Biochemist: How does a small helical protein grip a surface that mixes greasy side chains with acidic ones? The target is a CopG family ribbon-helix-helix protein from a Chloroflexota bacterium, and the binder has 78 residues.

Target sequence: MTLRLQSTLKEALTRQATKEGLSQTGLAERYLEEAVRVADHPGIVFRGGPAGRRAAVVGGPDVWEIVEAFLAEKRNASAVARYLNLPNGLVRAAVDYYADHMDEIDAWIQRNQLLADEAEAAARRRHRVAGG

Starting binder: SDEFDELREANKELAELLKELLELLKDIAKNGSSEETEEEVRELLKKIEEVLEEIQERFGMTEQYEPAIRVIAIIRNN

Structural biologist: It has to cover the nonpolar patches without stranding charges away from water. All structures and binding changes here are computed, and none is confirmed by measurement. Initially, the binder's first and third helices meet the target's helix around Y31, L32, A35, V36 and A39, while binder K19 pairs with target D40. The reference is the best design so far, beginning with this one.

Biochemist: Tell me plainly whether L18V/L22F/Y65W helps or harms binding.

Structural biologist: It harms predicted binding. In the reference, binder L18 covers target L32, A35 and V36, L22 meets target L32, and Y65 meets target V38. The variant has no reliable placement, so its contacts are unknown. Shortening one side chain while enlarging two may spoil the fit.

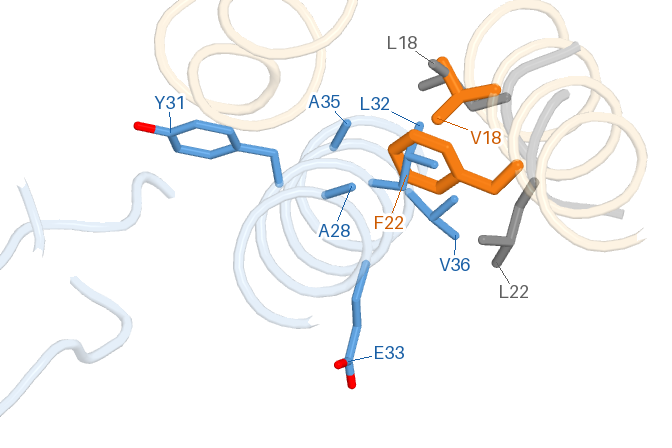
L18V and L22F overlaid on the earlier pose near target L32, A35 and V36, with old side chains gray, new ones orange and target residues blue. Dashes in these pictures mark polar contacts in a single prediction; the text follows the consensus of the predictions, so the two can differ.

Biochemist: Does N78E leave binding better or worse than the reference?

Structural biologist: Neither; predicted binding is about equal. The binder's terminal asparagine only grazes target R4, and glutamate finds no lasting partner, so little seems at stake.

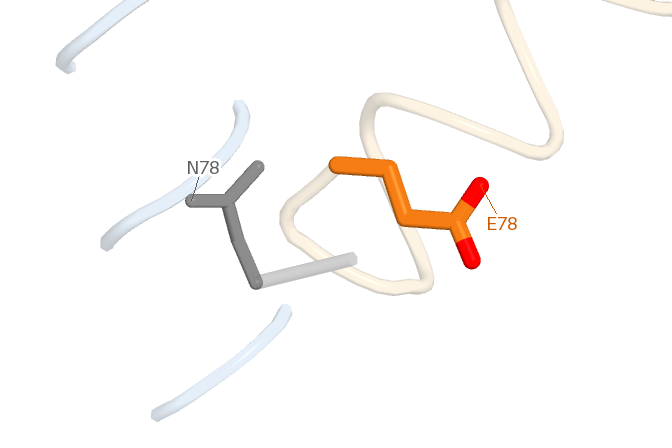
N78E, with the old binder overlaid on the new pose and no target residue close enough to draw.

Biochemist: And I75Q: good idea or bad?

Structural biologist: Neither, really; modelled affinity holds steady. Isoleucine brushes target L5, whereas glutamine brushes target A28 in a shifted pose. Binder L21 gains target L32, but contacts with target V38, A39 and P42 are lost, perhaps an even trade.

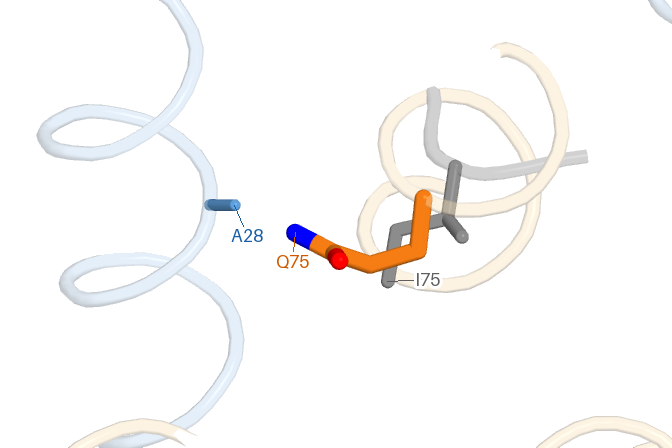
I75Q near target A28, with the old binder overlaid on the new pose.

Biochemist: Does D5R/A29Q/N77M help or harm?

Structural biologist: It helps, by prediction, and becomes the reference. None of the old residues holds a steady contact. Binder R5 still has none and Q29 just reaches target E29, but M77 lies against target K10, whose long hydrocarbon stem can suit methionine. Binder L21 also gains target L32, while N11 loses target P42 and Q64 loses target V45 and V58. Methionine is a plausible contributor, though all three change together.

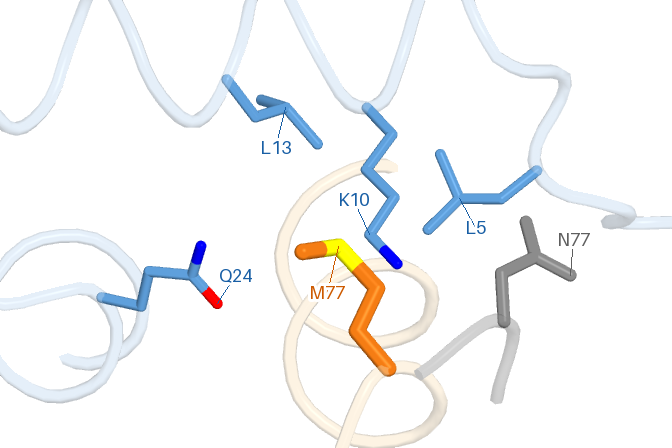
N77M among target L5, K10, L13 and Q24, with the old binder overlaid on the new pose.

Biochemist: Is I74L better or worse than that reference?

Structural biologist: The two are computed to bind about equally. Leucine keeps isoleucine's contacts with target L13, L27, A28 and Y31 but drops Q24, while binder Q64 regains target V45 and V58. This largely nonpolar pocket apparently accepts either shape. The reference keeps isoleucine.

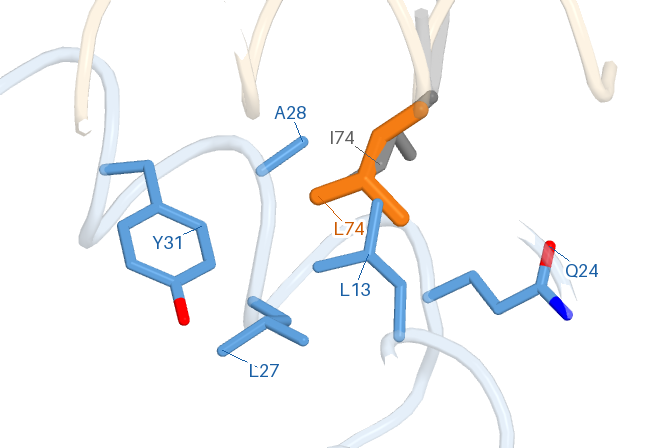
I74L among target L13, Q24, L27, A28 and Y31.

Biochemist: Is L25Y/E53M/N78Q a good idea?

Structural biologist: Yes, predicted affinity rises, and all three carry forward. Binder L25 hardly reaches target L32, whereas tyrosine rests on target T25 and A28. Position 53 gives up target M1, and Q78 skims target T25 as well as the Q24 that asparagine skimmed. The pose shifts, and binder K26 forms a salt bridge with target E33. The ring's broader coverage and that charge pair could both contribute.

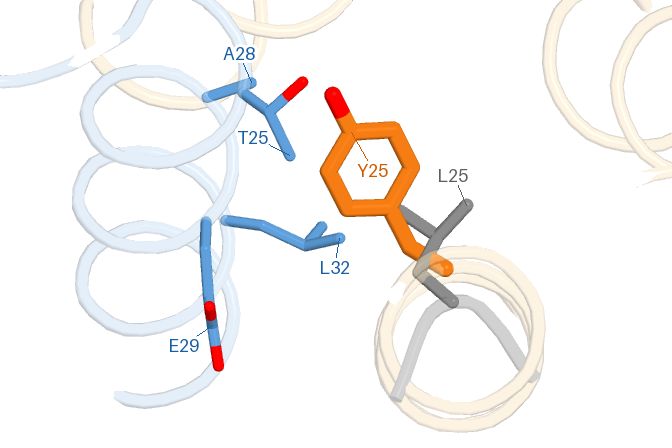
L25Y beside target T25, A28, E29 and L32.

Biochemist: What about N11E/L21I/Q64L, help or harm?

Structural biologist: It harms predicted binding severely. In the reference, binder N11 meets target A39, L21 meets target L32, and Q64 spans target V38, V45 and V58. The variant cannot be placed with confidence. Glutamate may be unwelcome near target D40, or the new branched side chains may fit poorly; the causes cannot be separated.

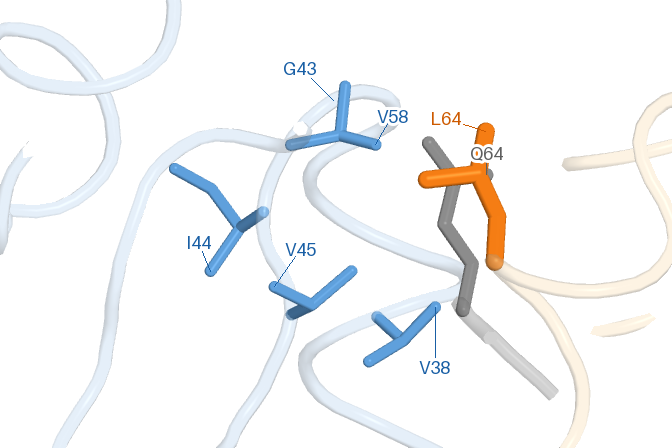
Q64L near target V38, V45 and V58.

Biochemist: Does A15T/Q64K/R70A bind better or worse than the reference?

Structural biologist: About the same in the model, so it is set aside. Binder position 15 moves from target A39 to D40, hydrogen bonding to its backbone, and N11 bonds to the backbone of target A39. However, K64 retains only a glancing touch on target V38, and A70 loses arginine's contacts with target L13 and Y31, including a hydrogen bond. Binder K19's salt bridge also goes. The new bonds may offset the losses.

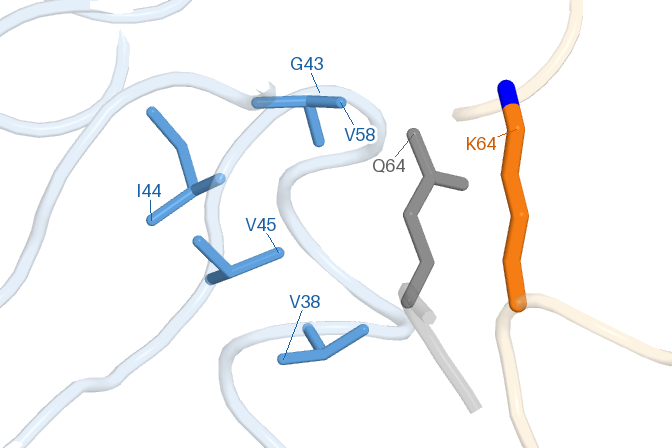
Q64K near target V38, V45 and V58.

Biochemist: Good or bad idea: L21M/E63L/I74L?

Structural biologist: Neither; expected affinity holds, and the reference stays. Binder M21 still meets target L32, L74 keeps isoleucine's partners, and L63 has less contact with target V45 than glutamate had. Binder M53 picks up the target's N-terminus, while contacts with target T25, A28 and A39 disappear. The replacements at 21 and 74 seem conservative enough to preserve the fit.

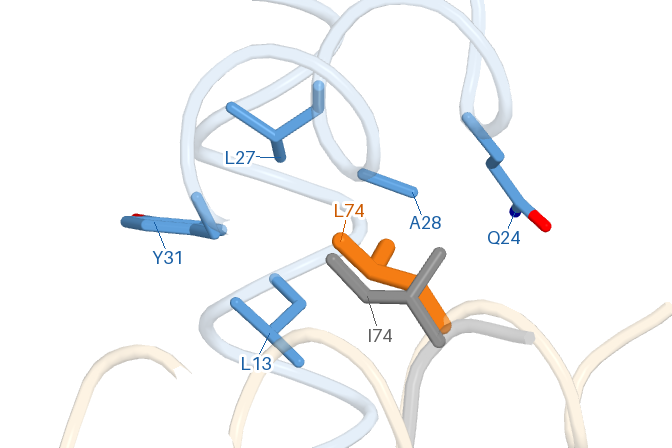
I74L surrounded by target L13, Q24, L27, A28 and Y31.

Biochemist: Does S1I/L18M/Q64V help or harm?

Structural biologist: It does heavy harm to predicted binding. Binder position 1 loses a faint contact with target R92. M18 keeps target A35 but loses V36, and V64 scarcely reaches target V38, abandoning V45 and V58. Binder P67 and V71 also lose target Y31 and A28, respectively. Valine may be too short, but the lysine variant loses similar contacts without a penalty, so position 64 need not be the whole explanation.

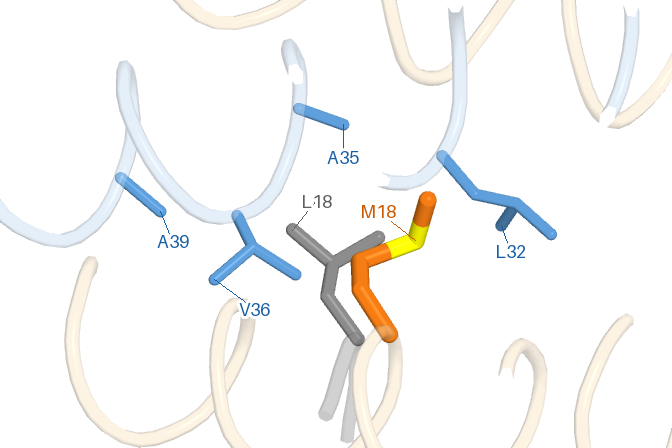
L18M beside target L32, A35, V36 and A39.

Biochemist: Is L21I/Q29T/P67Y better or worse than the reference?

Structural biologist: Far worse, as modelled. Binder I21 only grazes target L32, which leucine contacts fully, while T29 preserves the contact with target T25. Y67 keeps target E34 and A35 but loses proline's contact with Y31. A large ring may fit badly where compact proline sits, and isoleucine's branch near the backbone may also cost something.

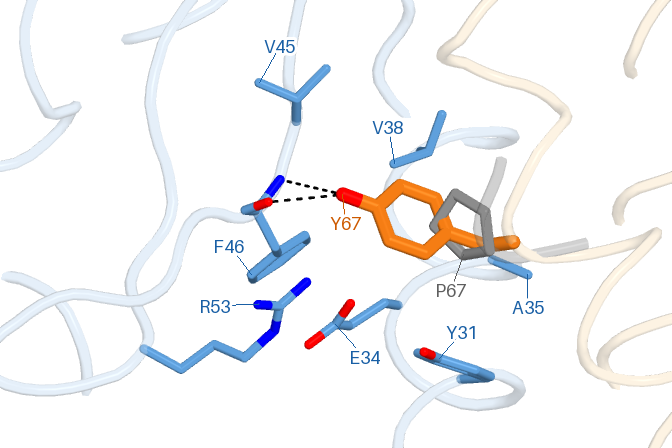
P67Y near target Y31, E34, A35 and V38.

Biochemist: Would R8Y/L21D/Q78L be a good idea?

Structural biologist: A bad one; predicted binding drops sharply. In the reference, binder R8 lies against target P42, L21 against target L32, and Q78 lightly against target Q24 and T25. No dependable pose emerges for the variant. I suspect aspartate, since burying a charge against leucine is costly, but it is not tested alone.

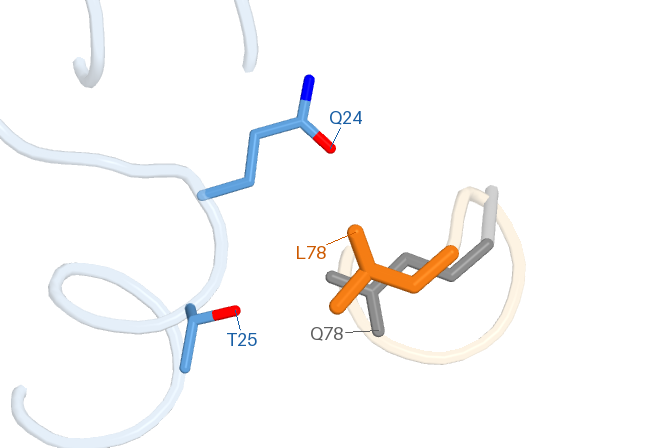
Q78L beside target Q24 and T25.

Biochemist: Tell me whether V71A helps or harms.

Structural biologist: It helps in the prediction and becomes the reference. Binder V71 touches target A28, Y31 and L32; alanine keeps only the last two. The contacts alone don't explain the gain. Alanine favors helices more than valine does, and its smaller size may relieve crowding.

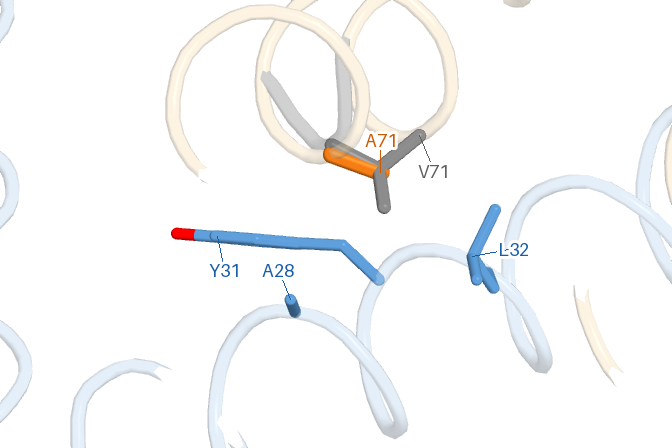
V71A beside target A28, Y31 and L32.

Biochemist: Does F4Y/Q64M/R70N leave binding better or worse?

Structural biologist: Better, by computation, and all three join the reference. Binder Y4 reaches target L90, where phenylalanine has no steady partner. M64 keeps glutamine's contacts with target V38, V45 and V58 and adds P42 and G43, while N70 retains target L13 and Y31. Binder L7 and R8 gain target P42, and N11 gains target A39. Flexible, unbranched methionine plausibly suits the valine cluster, though the credit belongs to the set.

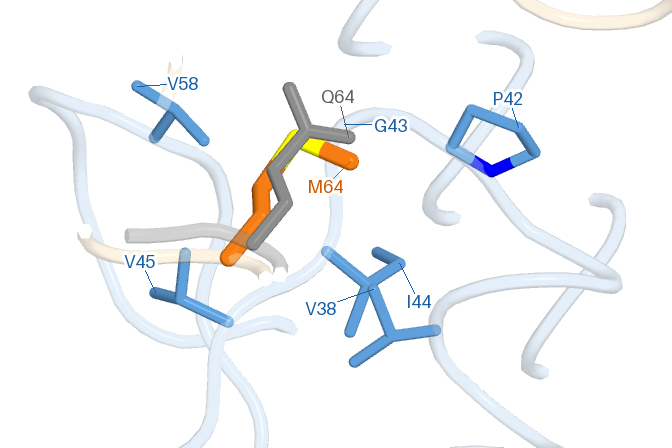
Q64M among target V38, P42, G43, V45 and V58.

Biochemist: And A15I/L21F/E63T, good idea or bad?

Structural biologist: Bad; expected affinity falls. Binder I15 extends from target A39 to D40, F21 still meets target L32, and T63 loosens the contact with target V45. Binder Y4 and R8 gain contacts, but N11 and L14 lose target P42 and A39, respectively, and K19's salt bridge to target D40 breaks. Extra bulk may unsettle the first helix.

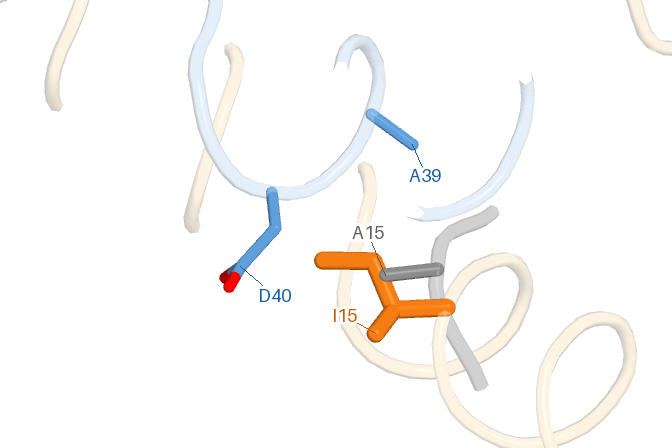
A15I next to target A39 and D40.

Biochemist: Does Y65T help or harm?

Structural biologist: It harms modelled binding. Tyrosine only brushes target V38, and threonine has no steady contact. Yet binder Y4 also loses target L90, and R8 loses target P42, suggesting that the ring helps position the binder's helices.

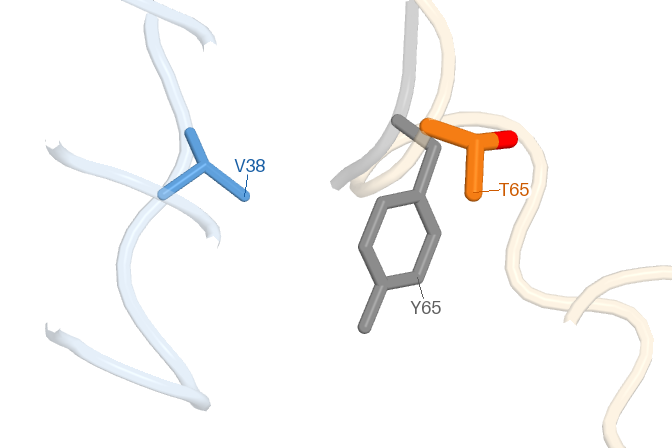
Y65T near target V38.

Biochemist: Which design comes out best overall?

Structural biologist: The one combining D5R/A29Q/N77M, L25Y/E53M/N78Q, V71A and F4Y/Q64M/R70N. It is predicted to bind far better than the start, with a confidently modelled interface.

Final binder: SDEYRELREANKELAELLKELLELYKDIQKNGSSEETEEEVRELLKKIEEVLMEIQERFGMTEMYEPAINAIAIIRMQ

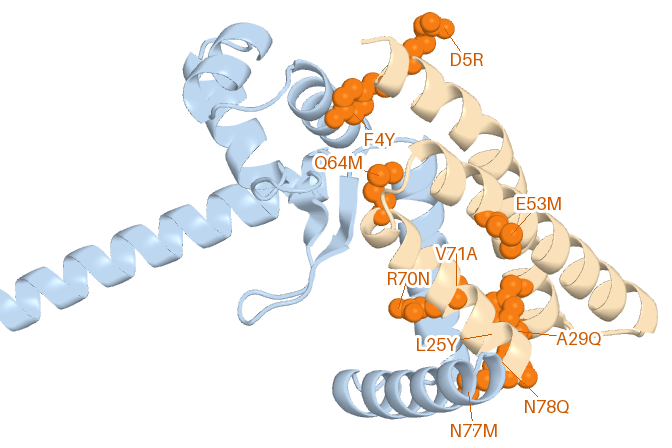
The whole final complex, with the target pale blue, the binder pale orange and side chains that differ from the start as orange spheres.

Biochemist: So what does this target want from a binder?

Structural biologist: The predictions favor a nonpolar core with closely matched side chain sizes. Binder leucines 18, 21 and 22 cover target L32, A35 and V36, and compact P67 and A71 sit against target Y31. Binder position 74 takes isoleucine or leucine for the pocket around target L13 and L27, M64 spans the target's valine cluster, and Y65 is worth keeping despite little direct contact. Around that core, they favor binder Y4, Y25 and M77 against target L90, A28 and K10, respectively, with binder K19 and K26 pairing with target D40 and E33.

In the binder, they disfavor valine at 71 and threonine at 65. More tentatively, since these appear only in combinations, avoid replacing L18, putting aspartate, isoleucine or phenylalanine at 21, using branched aliphatic side chains at 64, or placing a large ring at 67.